How does a small protein get hold of a surface that mixes greasy side chains, charged groups and bare backbone? Polar atoms that give up water need new partners, while nonpolar ones need a close fit. That was the problem posed by a bacterial lipoyl-binding domain-containing protein, for which variants of a 92-residue minibinder were ranked.

The target had this sequence: MTRIPIRMPELGMRSEAIAFGAWLAEPGTPVEKGQDLFEVEADKATVVFASEYTGTLEEIIVSQGEIHEGDLLAYMLVQLTPEEEGG

The binder started from this one: SWAEVRRQEGTLSRNRHLLQALQTLYRQKLANGGNVEGLSRTIVVESDSGGGLTGRDSWHPDWDEATLRRAERNHRRLQRELRRARREAAAQ

This is the structural model for those sequences.
Amino acid sequence: MTRIPIRMPELGMRSEAIAFGAWLAEPGTPVEKGQDLFEVEADKATVVFASEYTGTLEEIIVSQGEIHEGDLLAYMLVQLTPEEEGG
Amino acid sequence: SWAEVRRQEGTLSRNRHLLQALQTLYRQKLANGGNVEGLSRTIVVESDSGGGLTGRDSWHPDWDEATLRRAERNHRRLQRELRRARREAAAQ
């Protein structure tokens, strides 16, 4: 099992209007590769982020409020194959 | 530093893709008489922070031309910042 941090990606948005929208998966439940994890709202647009790994959403750090790029949002427990570890 | 230049190059590339998606969606909105029901776009967000994320975009009904213009200005700002970072790195 590998503990992977889930961070807000750096998209170069300077706006302080980035707001965490919602988690789309429940903590402690299995999450499949490609399953939507969370959404954010920035500049009147909603961006949905999906997991690249199968695993379990473990620890939620942020669930509401203003966020910034690079902020730690949660941790996920995954079981990586050699190909997934290369990414 | 050159490490900072590389970071900013990645950020600019991801921002360019986001801007292109917004421009495409805005053109589709205009072509559809302002009706955006069912329109969506997909952006590719490379996982560069170890988080393993793939980004998808969806239309927000409150999105307007001012939103696009702010995104365009922000992209130009990122270009200027990258040029500055390159000059500073070369001076070291």

All the structures and binding effects here came from computation, and none from measurement. Each design was made from, and compared with, the best so far, which I will call the incumbent.

The first design, R7H/D62E, changed an arginine in the binder's first helix and an aspartate in a loop. Neither had assignable contacts, because the starting binder could not be placed reliably on the target. This variant was predicted to be a weaker binder than the incumbent. Its placement was also uncertain, so the contacts offered no explanation.

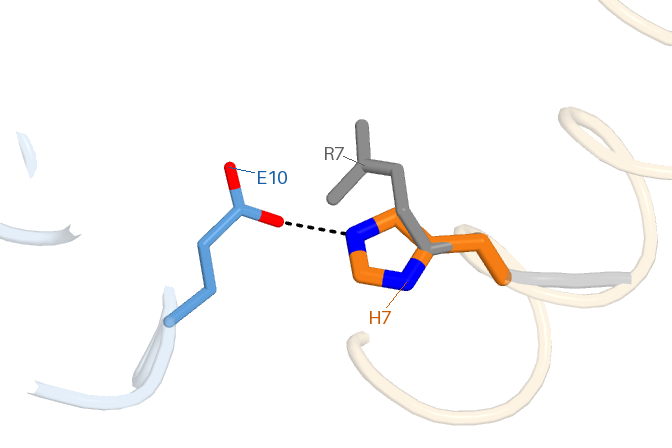
R7H is shown near target Glu10, with the old side chain gray, the new one orange and the target's residues blue, as in all the close-ups. Each close-up shows one of several predicted models, with close polar atoms joined by dashes; the text counts only contacts that most of the models share.

R14P/L78Q changed one residue in each binder helix, again with no known partners. The substitutions reduced predicted affinity for the target. No clear binding mode emerged, though proline, which lacks the backbone hydrogen a helix uses, may have disturbed the first helix.

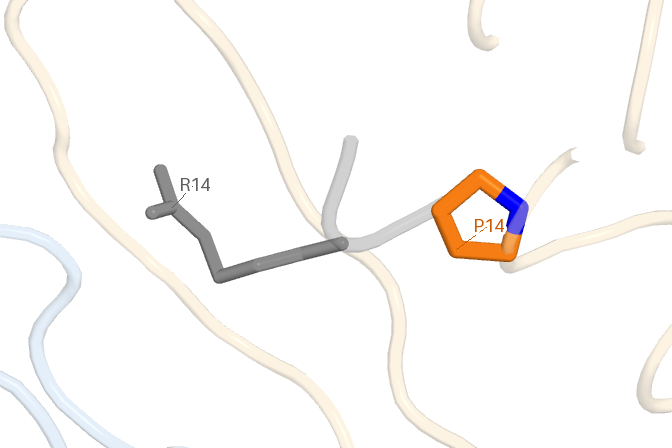
R14P is shown, with no target residue near enough to draw.

G52P/W59L fell in the binder's second strand, where the contacts of Gly52 and Trp59 were likewise unknown. With these edits, the binder was predicted to grip the target better, and it became the incumbent. It now had a well-defined position, yet Pro52 made no lasting contact and Leu59 only grazed target Lys44. Perhaps proline stiffened the chain, or the smaller leucine let the strand settle; the two effects could not be separated.

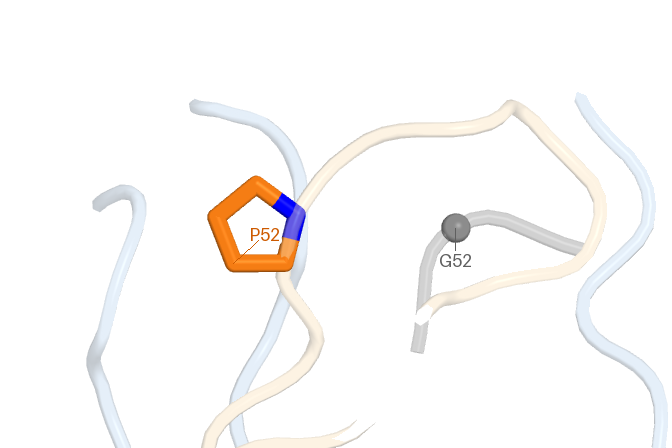
G52P is shown, with no target residue within drawing range.

In this incumbent, binder Thr11 hydrogen-bonded to target Glu10, and binder Leu78, in the second helix, rested against target Gly12. Following T11M/L78Y, the target was expected to be bound far worse. The complex was no longer well defined. Methionine could not replace the threonine hydroxyl, and tyrosine may have been too large to lie against the target's loop.

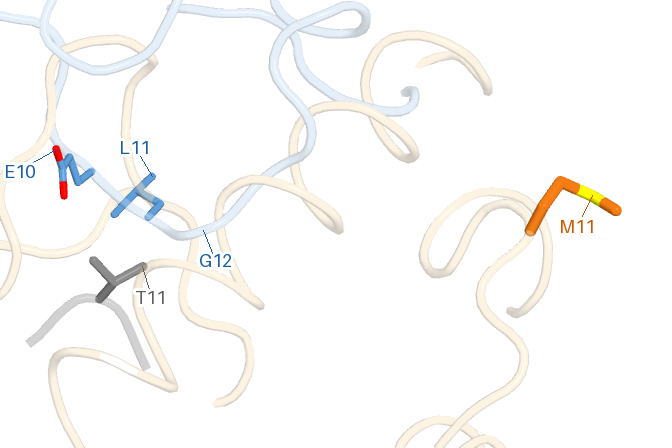
T11M is shown beside target Glu10, Leu11 and Gly12.

R14L/S58D involved two parts of the interface. Binder Arg14 hydrogen-bonded to the backbone of target Glu10 and leaned on Leu11, while binder Ser58 paired backbone to backbone with target Thr46. For this variant, the computed strength of binding shrank sharply. No trustworthy arrangement remained. Leucine had no way to supply arginine's side-chain hydrogen bond, and aspartate, a poor strand former, may have loosened the pairing.

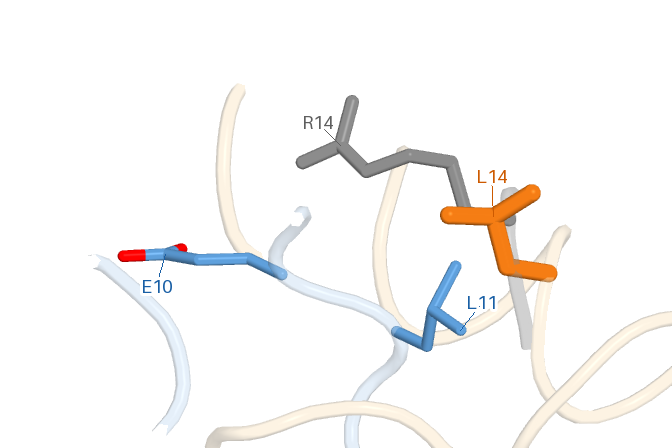
R14L is shown with target Glu10 and Leu11.

N74Q added one methylene to binder Asn74, which reached from the second helix to hydrogen-bond with the backbone of target Gly12. The variant was modelled as a weaker binder than the incumbent. Its position on the target became uncertain. Since the amide itself was retained, the likely trouble was geometry, with the polar group now held too far out.

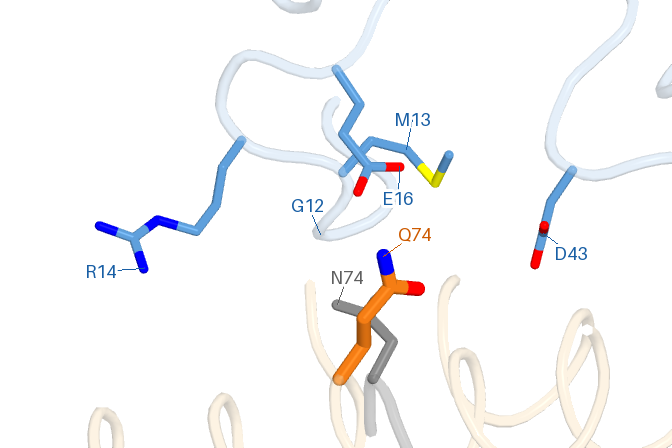
N74Q is shown among target Gly12, Met13, Arg14, Glu16 and Asp43.

T54E/R70K replaced binder Thr54, whose backbone paired with target Ala50, and binder Arg70, which formed a salt bridge from the second helix to target Asp43. The substitutions greatly reduced predicted affinity, and no dependable contacts could be read. Lysine kept the charge but perhaps lacked arginine's reach, while glutamate may have been repelled by the acidic target.

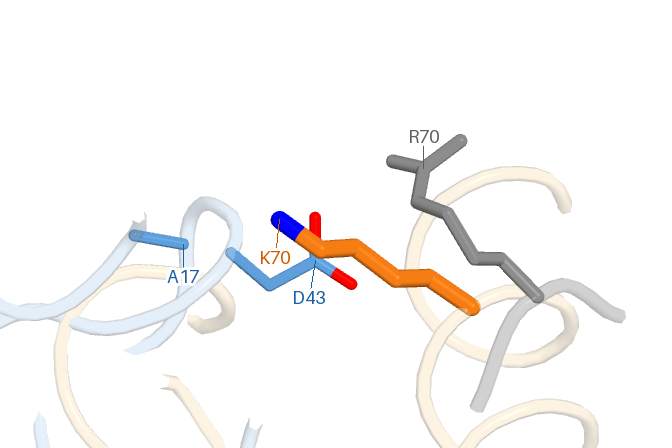
R70K is shown with target Ala17 and Asp43.

L18K/R70A changed that same bridging arginine together with binder Leu18, which lay in the first helix against target Met13. With these edits, the binder was predicted to grip the target far worse. It found no convincing place to sit. Alanine could form no salt bridge, and lysine brought charge to a nonpolar contact, so either edit could have been responsible.

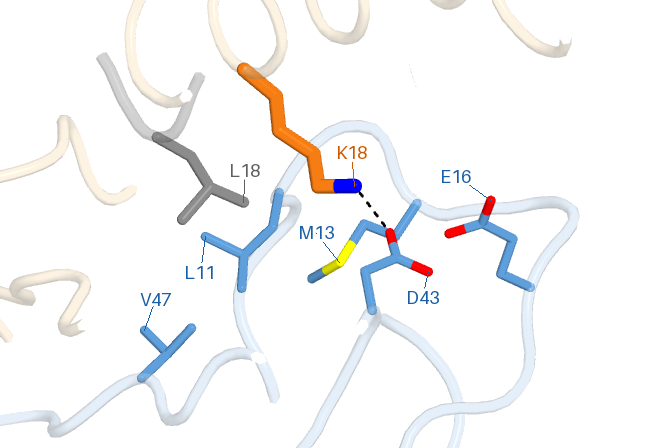
L18K is shown with target Leu11, Met13, Glu16, Asp43 and Val47.

W63K/R70H combined another edit at the salt bridge with one in a binder loop, where Trp63 hydrogen-bonded to the backbone of target Asp43 and covered Lys44 and Ala45. Following these edits, the target was expected to be bound worse than by the incumbent. Lys63 still touched both covered residues and bonded to the backbone of Lys44, but His70 lay against target Arg14, with no bridge to Asp43. Elsewhere, binder Pro52 gained contacts while Ser49 and His60 lost hydrogen bonds. The missing bridge was a plausible cause, though only one of several changes.

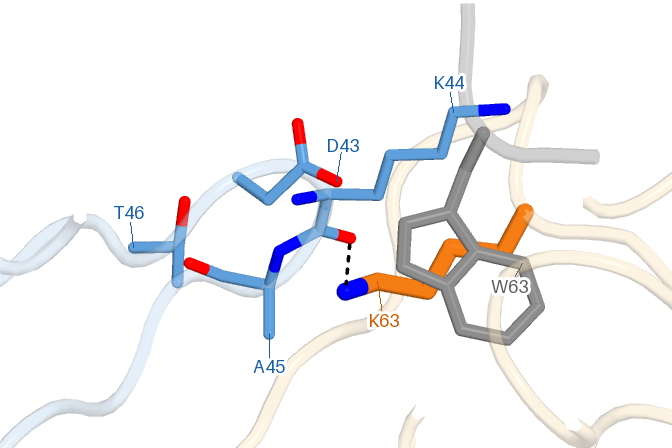
W63K is shown beside target Asp43, Lys44, Ala45 and Thr46.

T54K/W63Y revisited that tryptophan and the binder threonine paired with target Ala50. For this variant, the predicted strength of binding grew, and both edits passed into a new incumbent. Lys54 only brushed target Gly34, Asp36, Val48 and Ala50. Tyr63 rested on target Lys44 without the old hydrogen bond, and binder Arg77 gained a contact with target Arg14. A smaller aromatic ring may have suited the loop, but these contacts did not readily explain the gain.

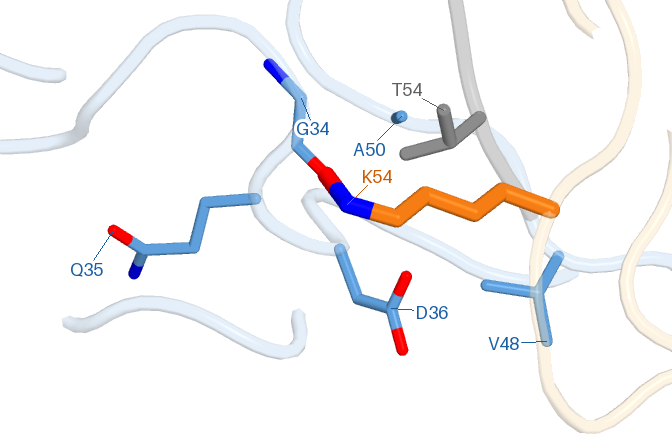
T54K is shown with target Gly34, Gln35, Asp36, Val48 and Ala50.

T11I changed only binder Thr11, which now both hydrogen-bonded to target Glu10 and pressed against it. The substitution reduced computed affinity for the target. Isoleucine preserved the packing but lost the bond, suggesting that in this incumbent a small hydroxyl served better beside the carboxylate than extra hydrocarbon did.

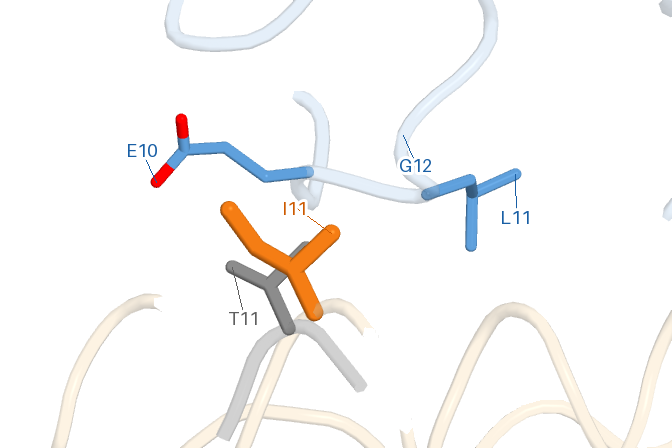
T11I is shown next to target Glu10, Leu11 and Gly12.

T11W/G51Y put aromatic rings at that same contact with target Glu10 and at binder Gly51, a second-strand residue with no regular partner. With these edits, the binder was modelled to grip the target far worse. It could no longer be placed with confidence. Tryptophan may have crowded the target's loop as well as removing the hydroxyl, or the binder's backbone may have needed glycine's flexibility.

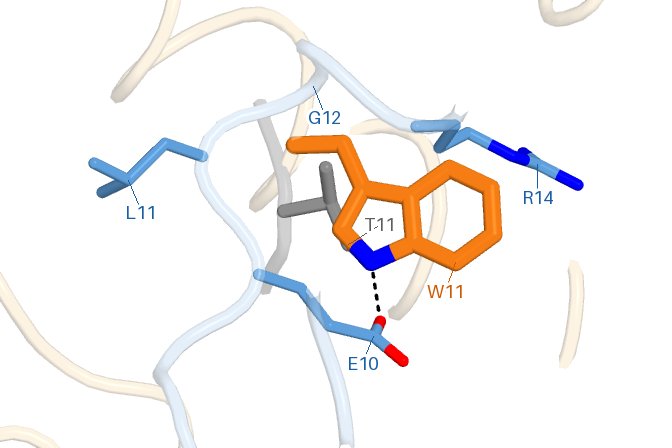
T11W is shown with target Glu10, Leu11, Gly12 and Arg14.

L78R replaced the binder leucine that rested on target Gly12. Following this edit, the target was expected to be bound far worse than by the incumbent, and the binding mode became unclear. Glycine leaves its backbone open to close approach, and a compact nonpolar side chain probably fitted there better than a long, charged one. That reading also agreed with the earlier design carrying tyrosine here.

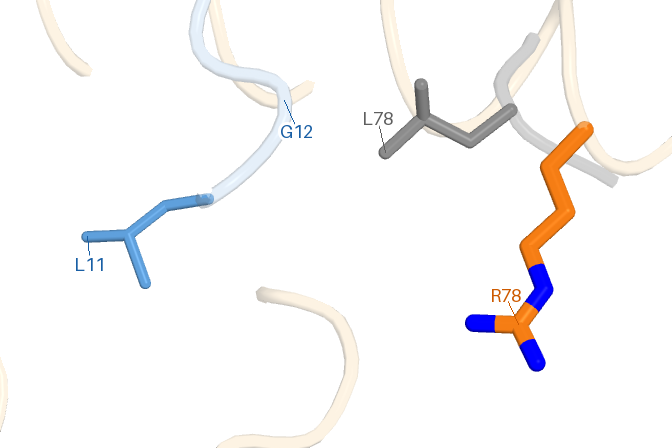
L78R is shown beside target Leu11 and Gly12.

K54T restored the binder's original threonine where lysine lightly touched target Gly34, Asp36, Val48 and Ala50. For this variant, the predicted strength of binding persisted, and the incumbent kept its lysine. Thr54 skimmed target Asp36, Phe49 and Ala50, and binder Thr67 picked up a contact with target Asp43. Because the lysine appeared dispensable, the earlier gain from T54K/W63Y most likely came from the tyrosine.

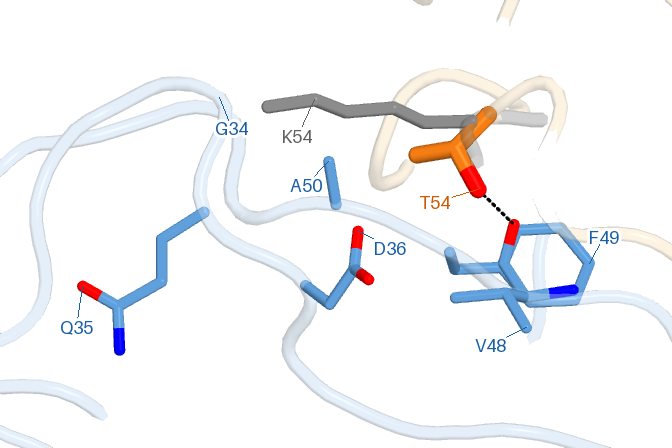
K54T is shown with target Gly34, Gln35, Asp36, Val48, Phe49 and Ala50.

D57I lay in the binder's second strand, where Asp57 sat against target Val47 and hydrogen-bonded to the backbone of Val48. This variant was predicted to be a far stronger binder, and it became the incumbent. Ile57 kept the Val47 contact and gave up the bond. Isoleucine favors strands and matches valine's nonpolar surface, so it probably spared the cost of stripping water from a charge. Binder Asn15, Arg56 and Thr67 gained contacts with target Gly12, Val48 and Asp43, respectively. Meanwhile, binder Thr11 lost its hydrogen bond to target Glu10, and binder Arg77 let go of target Gly12 and Arg14.

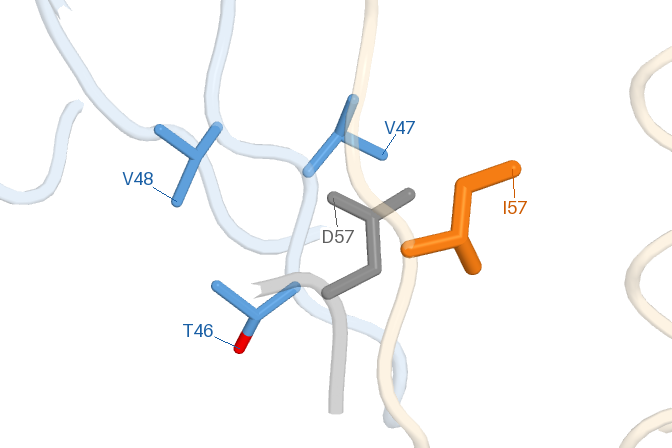
D57I is shown alongside target Thr46, Val47 and Val48.

L22G/N74D changed binder Leu22, a first-helix residue that just reached target Ala45, and binder Asn74, still bonded to the backbone of target Gly12. The substitutions were about neutral for predicted affinity and were not kept. Gly22 had no consistent contact, while Asp74 hydrogen-bonded to the backbone of target Arg14 and to Ser15. Binder His60 gained contacts with target Glu41, Ala45 and Thr46, but binder Arg7 lost its salt bridge to target Glu10. Gains and losses may have cancelled.

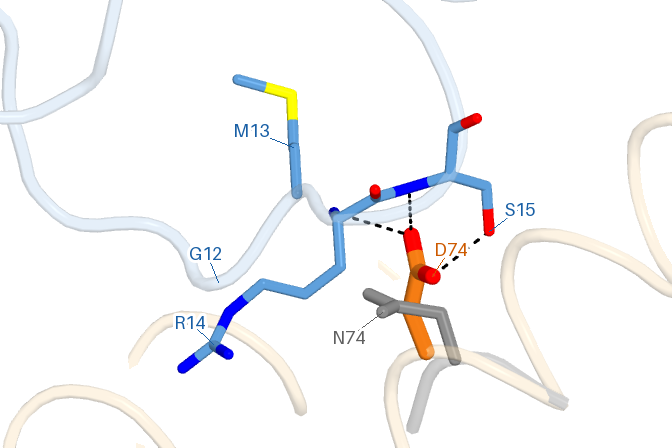
N74D is shown with target Gly12, Met13, Arg14 and Ser15.

T11V/N74H changed the same asparagine along with binder Thr11, by now only in glancing contact with target Glu10, Leu11 and Gly12. With these edits, the binder was predicted to grip the target about the same, so the incumbent stayed. Val11 lay against target Glu10, and His74 kept the Gly12 hydrogen bond while touching target Arg14, which binder Arg70 now approached despite their like charges. Valine probably cost little because it matched threonine's size and the hydroxyl's bond was already gone. Histidine, like asparagine and aspartate, carried its polar group after a single methylene, perhaps explaining why it was tolerated where glutamine was not.

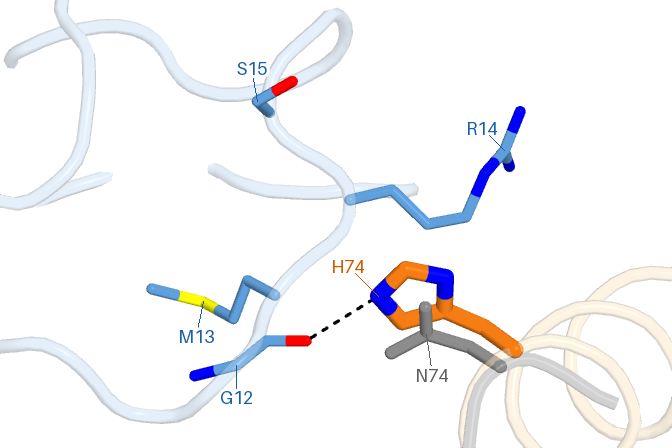
N74H is shown beside target Gly12, Met13, Arg14 and Ser15.

The best design overall therefore carried G52P/T54K/D57I/W59L/W63Y. It had a confidently modelled interface and was predicted to bind far better than the start.

Its sequence was: SWAEVRRQEGTLSRNRHLLQALQTLYRQKLANGGNVEGLSRTIVVESDSGGPLKGRISLHPDYDEATLRRAERNHRRLQRELRRARREAAAQ

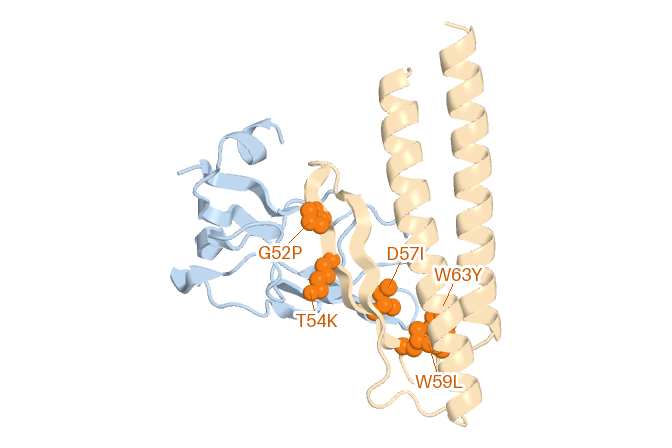
The whole final complex is shown with the target pale blue, the binder pale orange and the side chains that differ from the start as orange spheres.

So what did this target want from a binder? The predictions favored a strand laid along the target's own, with binder residues 54, 56, 58 and 60 pairing through their backbones with target Ala50, Val48, Thr46 and Lys44. The clearest preference was for a branched, nonpolar isoleucine at binder position 57, facing target Val47. Position 54 accepted lysine or threonine. In the final model, binder Leu53 added packing against target Pro9 and Phe49, and binder Arg56 bridged to target Asp36. Beyond the strand, tyrosine was favored at position 63, against target Lys44. Pro52 and Leu59 helped as a pair, despite making little contact.

On the helices, the favored designs held the target's loop from Glu10 to Met13 with binder Arg7 for charge, Arg14, Asn15 and a compact polar residue at 74 for hydrogen bonds to its backbone, and Leu18 and Leu78 for nonpolar packing. They also kept binder Arg70 opposite target Asp43. Every design that replaced binder Arg14, Leu18 or Arg70 fared worse, although each carried a second edit. Judged on single edits, the predictions argued against aspartate at 57, arginine at 78, glutamine at 74 and isoleucine at 11, where only small side chains fared well.